# A nanobody against the dimerisation domain of a glutamyl-tRNA reductase

An aspartate lay among leucine, isoleucine and tyrosine side chains, a negative charge on an otherwise oily stretch of helix. It belonged to the target, a tetrapyrrole biosynthesis glutamyl-tRNA reductase dimerisation domain-containing protein from the TACK group of archaea. The binder was a nanobody of 125 residues.

Target sequence: MLIIQCISVQQTLLKEIEESRTWIDREKEETTYKRDLQKRIELINWVLENMKNPDIQPCPLIESKMNEIIDKINQTDSILKADKLHSELRILDWILYQVCINEK

Starting nanobody: EVQLVESGGGLVQPGGSLRLSCAASGFPFSYSVIAWFRQAPGKEREGVSGINTRDGSTYYADSVKGRFTISSDNAKNTVYLQMNSLRPEDTAVYYCARAIYRSRGDLIESLYDYWGKGTLVTVSS

The predicted pose of the binder on its target:
Amino acid sequence: MLIIQCISVQQTLLKEIEESRTWIDREKEETTYKRDLQKRIELINWVLENMKNPDIQPCPLIESKMNEIIDKINQTDSILKADKLHSELRILDWILYQVCINEK
Amino acid sequence: EVQLVESGGGLVQPGGSLRLSCAASGFPFSYSVIAWFRQAPGKEREGVSGINTRDGSTYYADSVKGRFTISSDNAKNTVYLQMNSLRPEDTAVYYCARAIYRSRGDLIESLYDYWGKGTLVTVSS
């Protein structure tokens, strides 16, 4: 049960990394989309690394990170900084769905 | 793929009732604010009602308080808007929208990242 669920989630997350890397490798210009894909890889790897530790509960971990970002959005006056934080929040929302909601 | 599918719109006489449904998939339903917005011809889209699917908190625009009731069925990933005592001024396309949880019941359009295609409600004698 847990092993089968972990393998399926890991495969989904690893596939997203591979697709993002392929896109990044093909894009020569530094665009907002390329930066968002790089952040997506970073956050997925962060989740995968923490999931190796059996003492860490992944769903509370992801939720806590999202709450930190929400607090930062509420505290910043910078449009550029807020836009970056909103992108990160959307990435974590997708990760939360894959890891904690979307079974099988 | 994120989906928000509205249903239940139609033609109704003043004083009548309709129940709108918004079926959701592709995002964490229990970590969401789901809201109804509406747009009448020639008018700006306006917030109607919202619900926080985690704690059940609700919000209503002043124009619909006491007449409309929002609810959720988290097991079905569905939000409902029960509309009673309908008036011609309620005629509009009603849209279901989703925000990542960060402010309860806030009906500011720019906070919603996913939108349905809408369902038409016509209140006419």

All structures and outcomes here came from computational prediction, and real binding may differ. Residues were numbered sequentially along each chain, not by an antibody scheme.

The aspartate, D93, formed a salt bridge with R98 in the binder's third binding loop, CDR3. Nearby, binder I100 rested on target L89, R90 and D93. In CDR1, P28 lay against the target's D93, L96, Y97 and I101, while Y31 touched its L96 and hydrogen-bonded to its E63. Each design mutated the nanobody and was compared with the parent sequence, the best one up to that point.

## The CDR1 and CDR3 loops

The first design changed G to S at position 26 in CDR1 and Y to H at position 101 in CDR3, residues that only grazed target Y97 and I70, respectively. The calculation disfavored it. No reliable binding arrangement emerged, which such faint original contacts did not explain.

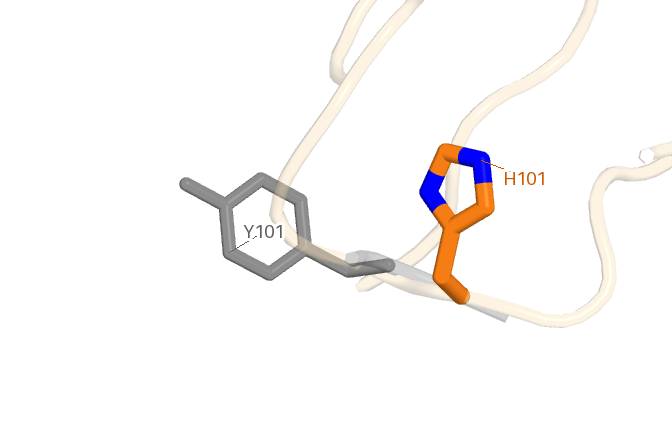
Y to H at position 101, laid onto the parent's pose, with the old side chain gray and the new one orange; target residues, blue in other close-ups, were too distant to draw. Dashes in these pictures mark polar contacts in a single prediction; the description keeps to bonds found in a majority of the models.

Two CDR3 arginines were replaced next, R to V at position 98 and R to Q at position 102. The former had paired with target D93, while the latter brushed target I70 and H86. This pair was predicted to destabilize the complex, and the nanobody could not be placed with confidence. Losing the salt bridge was a plausible cause, though neither mutation was tested alone.

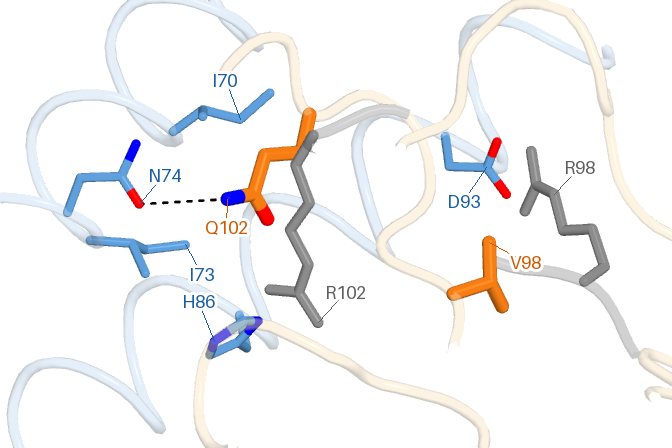
R to V at position 98 and R to Q at position 102, with target I70, H86 and D93.

A single mutation, S to K at position 103, lengthened a CDR3 residue that had no steady target contact. It was strongly favored by the calculation and entered the parent sequence. The lysine lay against target N74 and hydrogen-bonded to its backbone, while binder Y31 gained contact with target I70, and binder Y101 with target L89. The longer side chain probably reached an anchor near the helix end that serine could not.

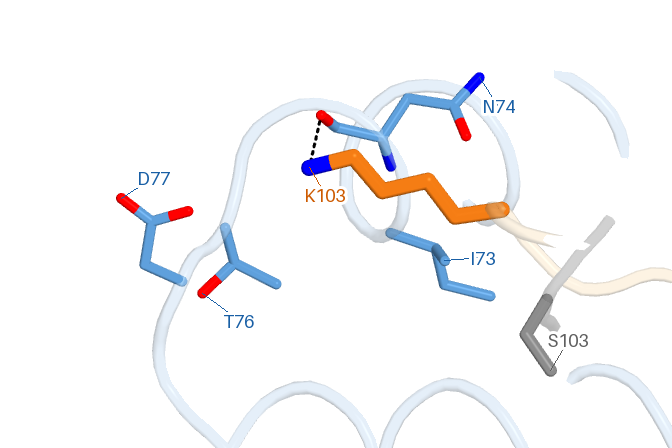
S to K at position 103 with target I73, N74, T76 and D77, the old binder laid onto the new pose.

## The helix bearing E63, N67 and I70

S to K at position 30 in CDR1 came with R to F at position 54 in CDR2. The serine had no lasting partner, whereas the arginine touched target I70 and hydrogen-bonded to target N67. Together they were predicted to stabilize the complex, and both were kept. K30 formed a salt bridge with target E63, and F54 settled against N67 and I70. Either charge pairing or an aromatic ring covering the isoleucine could have supplied the gain.

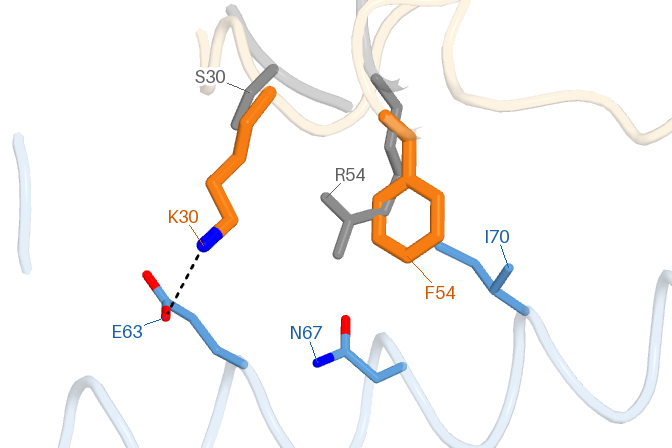
S to K at position 30 and R to F at position 54, with target E63, N67 and I70.

Another design made P to A at position 28 and Y to E at position 31. The proline had covered the target patch around L96; the tyrosine by now touched target E63, M66, I70 and L96 and hydrogen-bonded to N67. The calculation strongly disfavored the pair and found no dependable placement. Removing two rings and bringing a negative charge near E63 probably undermined the fit of CDR1.

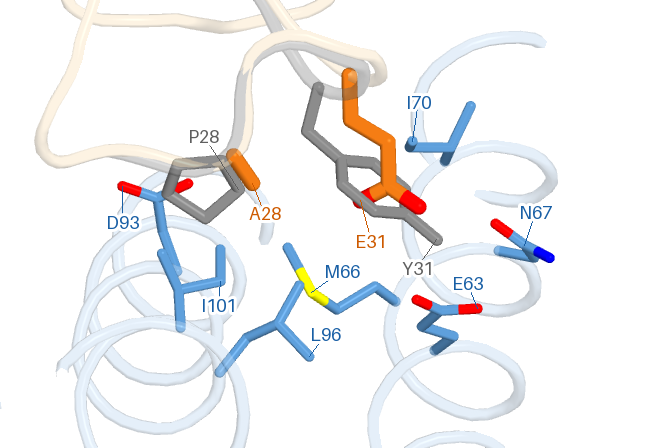
P to A at position 28 and Y to E at position 31, laid onto the parent's pose, with target E63, M66, I70 and L96.

## The surface around R90 and D93

T to I at position 53 altered a CDR2 residue without steady target contact, and I to V at position 100 shortened the side chain on target L89, R90 and D93. Favored by the calculation, this design became the parent sequence. V100 kept the same three partners and I53 acquired none, so the contacts left the improvement unexplained.

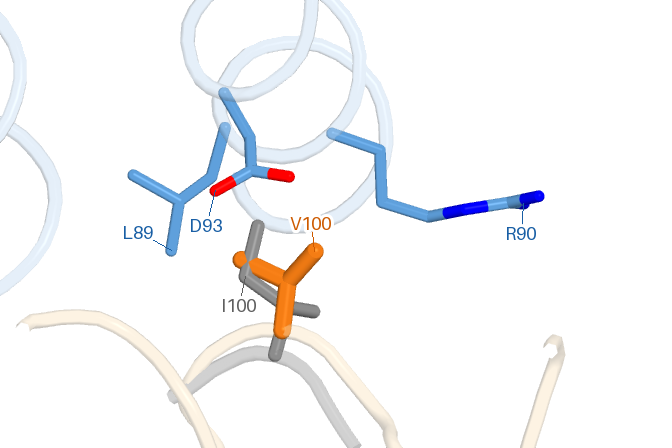
I to V at position 100, with target L89, R90 and D93.

In CDR3, D to E at position 113 extended an acid that had only just reached target R90. The predicted stability was essentially unchanged, and the parent sequence stood. The glutamate did form a salt bridge with R90, but the cost of ordering a flexible side chain and shedding its water may have cancelled the benefit.

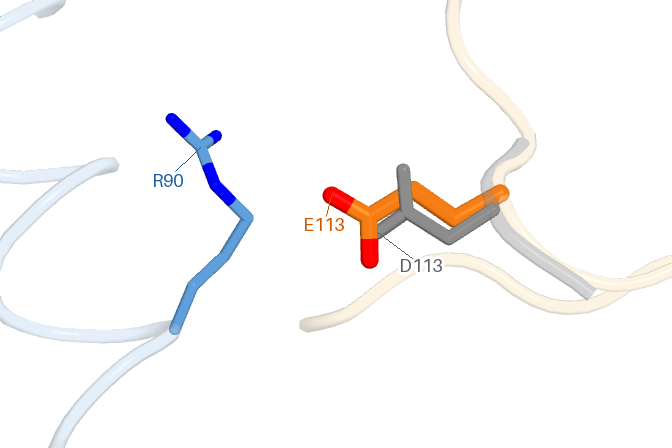
D to E at position 113, with target R90.

Y to F at position 31 removed a hydroxyl from the residue that lay on target M66, I70 and L96 and hydrogen-bonded to N67. This mutation was predicted to destabilize the complex. The ring kept its nonpolar partners and also touched target E63, but the hydrogen bond was gone, and binder P28 lost target Y97. The hydroxyl probably helped to position CDR1.

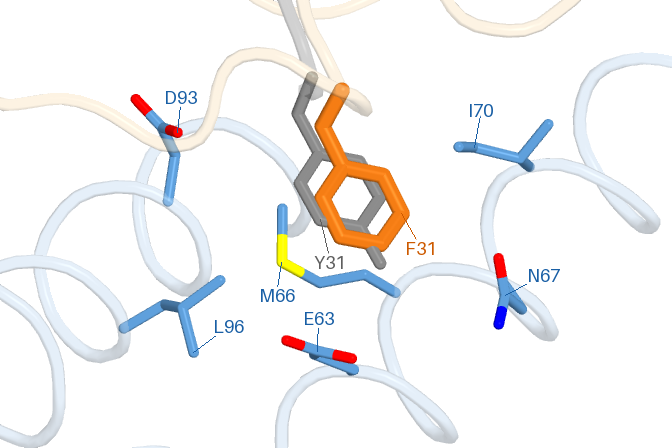
Y to F at position 31, with target E63, M66, N67, I70 and L96.

F to S at position 54 removed the ring on target I70, while R to Y at position 98 replaced the charged partner of target D93. A large destabilization was predicted. S54 made no steady contact, Y98 offered D93 only a hydrogen bond, and binder Y31 lost its bond to target N67. Lost nonpolar cover and lost charge pairing may both have contributed.

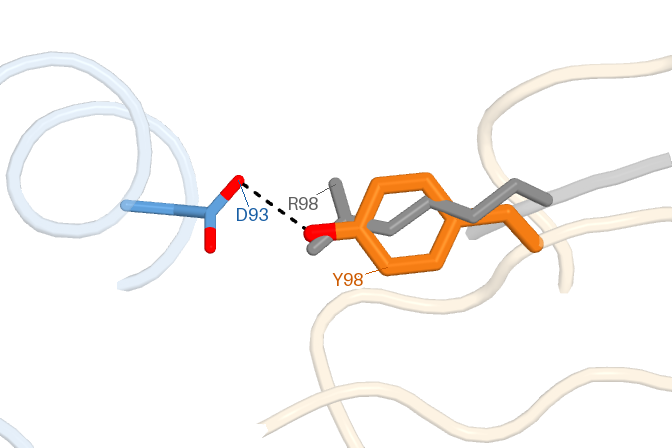
R to Y at position 98, with target D93.

The following design combined V to R at position 100 with Y to F at position 101. The valine sat on target L89, R90 and D93; the tyrosine at this stage spanned target I70 and L89 and hydrogen-bonded to N74. The pair was heavily disfavored by the calculation, which gave no trustworthy arrangement. Arginine may have been too long and too positive beside R90, and phenylalanine lacked the hydroxyl for N74.

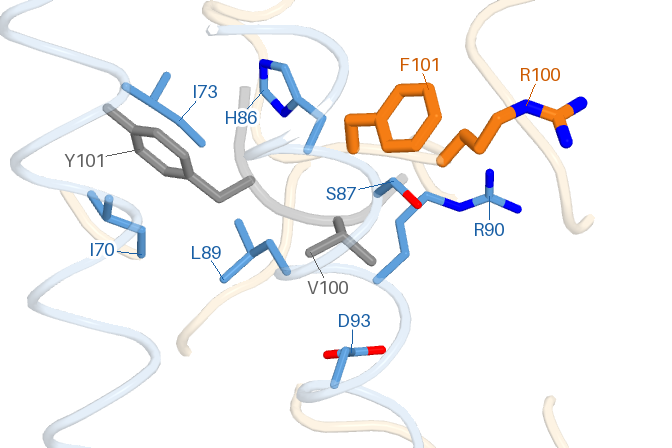
V to R at position 100 and Y to F at position 101, laid onto the parent's pose, with target I70, L89, R90 and D93.

Y to M at position 101 replaced that same tyrosine, alongside D to Y at position 113, at the fringe of target R90. The complex was predicted to be greatly destabilized. Y113 lay against R90 and hydrogen-bonded to it, but M101 retained only target I70. The loss of L89 and N74 may have outweighed the new contact.

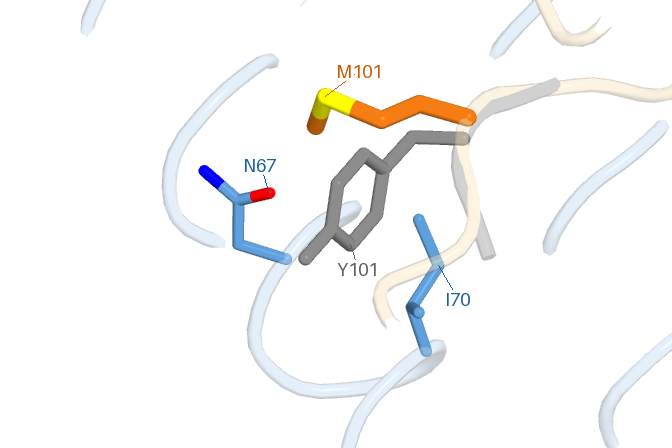
Y to M at position 101 with target N67 and I70, the old binder laid onto the new pose.

## From the N74 edge to the L96 patch

K to R at position 30 and K to D at position 103 exchanged the lysines bound to target E63 and the target N74 backbone. The calculation disfavored this design. R30 merely brushed target N67, and D103 touched target I73, so both polar links were lost. Aspartate could not donate a hydrogen bond as lysine had, and positive charge alone apparently did not secure the E63 bridge.

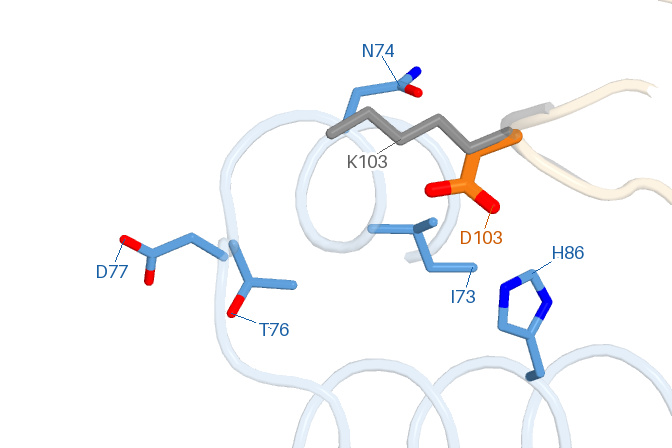
K to D at position 103, with target I73, N74, T76 and D77.

Larger rings came with F to W at position 54, over target I70, and K to Y at position 103, beside target N74. These were predicted to destabilize the complex substantially. W54 touched target N67 and I70, Y103 met target I73 and A82, and binder P28 lost target Y97. The added surface seemingly could not replace the backbone hydrogen bond, although tryptophan's bulk may also have interfered.

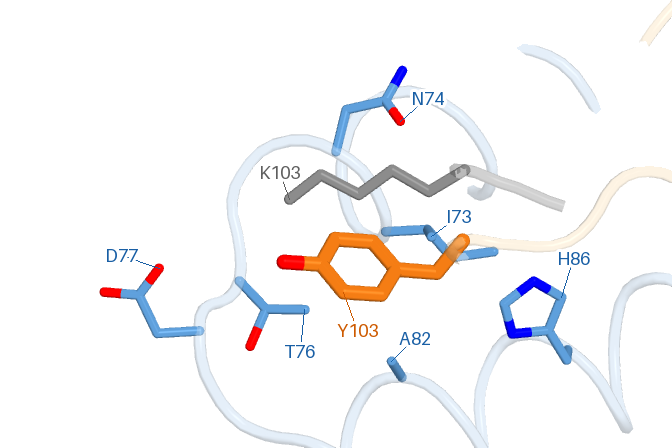
K to Y at position 103, with target I73, N74, A82 and H86.

In CDR1, G to K at position 26 was paired with P to H at position 28. The glycine had skimmed target Y97, and the proline had covered target D93, L96, Y97 and I101. The result was disfavored by the calculation. K26 touched Y97 and I101 only lightly; H28 kept L96 and I101 and hydrogen-bonded to target E63, while the backbone of binder E1 bonded to Y97. These new bonds perhaps counted for less than proline's rigid fit.

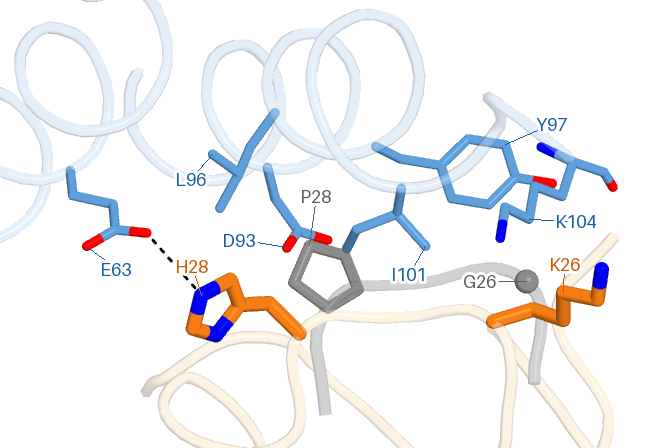
G to K at position 26 and P to H at position 28, with target E63, D93, L96, Y97 and I101.

G to L at position 26, again at the margin of target Y97, accompanied Y to R at position 101, the partner of target I70, L89 and N74. The calculation predicted severe destabilization and left the nanobody's placement uncertain. A charged side chain probably suited the space between I70 and L89 poorly, though losing glycine's backbone freedom could also have mattered.

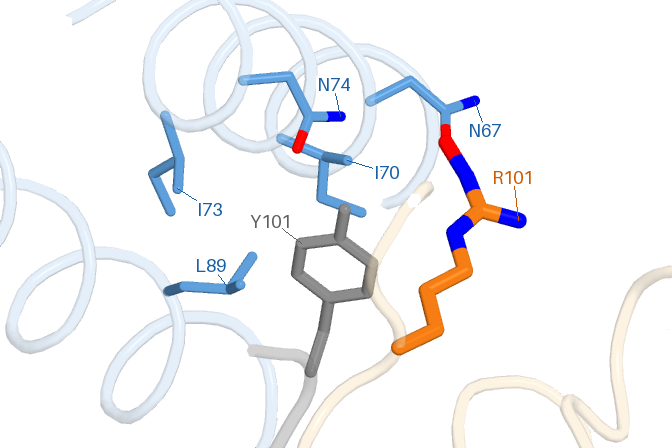
Y to R at position 101, with target I70, N74 and L89.

Y to H at position 31 put a smaller ring where tyrosine had joined target M66, N67, I70 and L96. This single change was strongly disfavored by the calculation. Histidine kept M66 and the N67 hydrogen bond but lost I70 and L96. Binder P28 left target Y97, the K30 bridge to target E63 broke, and binder D113 came near the like charge of target D93. The hydrogen bond alone apparently could not hold the interface in place.

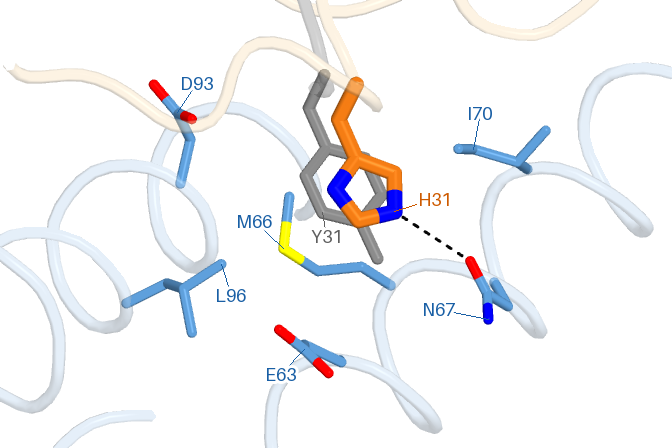
Y to H at position 31, with target E63, M66, N67, I70 and L96.

V to G at position 100 stripped the side chain from target L89, R90 and D93, and K to P at position 103 removed the link to target N74. Marked destabilization was predicted, with no credible binding arrangement. Besides deleting contacts, glycine and proline may have reshaped CDR3.

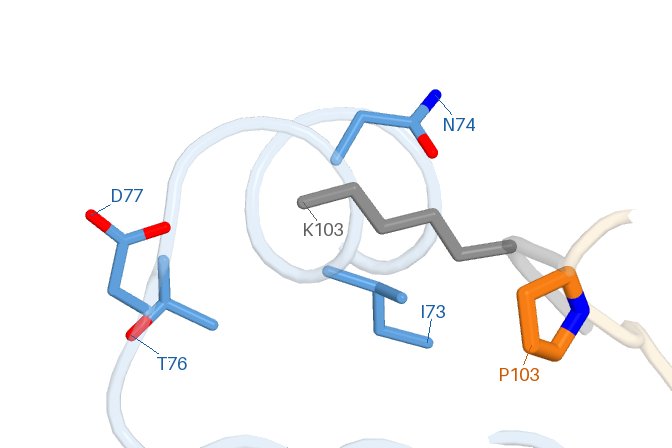
K to P at position 103, laid onto the parent's pose, with target I73, N74, T76 and D77.

G to V at position 26, beside target Y97, was combined with Y to N at position 31, in place of the ring on target M66, I70 and L96. The design was predicted to destabilize the complex. V26 grazed target Y97 and I101, and N31 kept I70 and the bond to target N67, but the nanobody shifted. Binder Q3 and F27 met Y97, and binder Y101 met target I73, while P28 lost target D93, Y97 and I101. The new contacts probably made up only in part for those of tyrosine and proline.

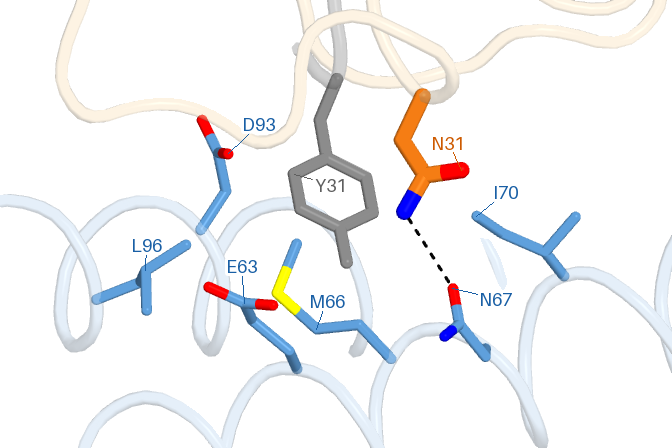
Y to N at position 31, with target M66, N67, I70 and L96.

## What the target asked of a binder

The best design carried five mutations: S to K at positions 30 and 103, T to I at position 53, R to F at position 54 and I to V at position 100. The calculation strongly favored it over the start and modelled its interface with confidence.

Final nanobody: EVQLVESGGGLVQPGGSLRLSCAASGFPFKYSVIAWFRQAPGKEREGVSGINIFDGSTYYADSVKGRFTISSDNAKNTVYLQMNSLRPEDTAVYYCARAVYRKRGDLIESLYDYWGKGTLVTVSS

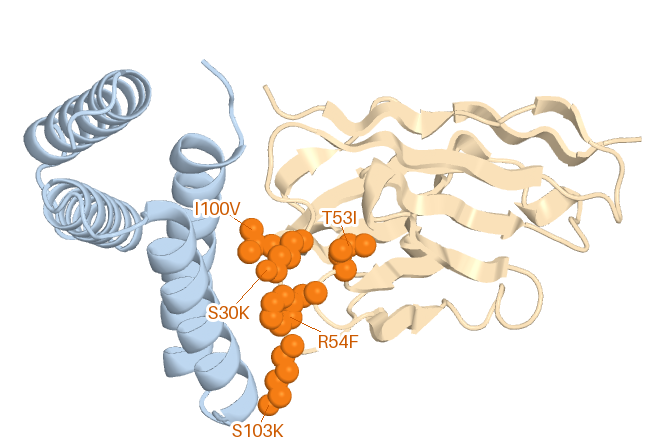
The final complex, with the target pale blue, the binder pale orange and the mutated side chains as orange spheres.

The predictions favored rings and compact side chains over the target's nonpolar surface, held by a few polar links. The best-supported choices, each tested alone, were lysine at binder position 103, reaching the target N74 backbone, and tyrosine at 31, both covering target M66, I70 and L96 and bonding to N67.

Evidence from paired mutations pointed to tyrosine at binder position 101 for target I70, L89 and N74, proline at 28 for the L96 patch, phenylalanine at 54 for I70, and valine at 100 for L89. It also supported arginine at 98 opposite target D93 and lysine at 30 opposite target E63.

The calculation argued against giving up either the ring or the hydroxyl of the two tyrosines, placing charge on the nonpolar patches, or trading the lysine at 103 for an acid or a ring. New polar contacts from binder position 113 or at the rim of the L96 patch came with no predicted gain.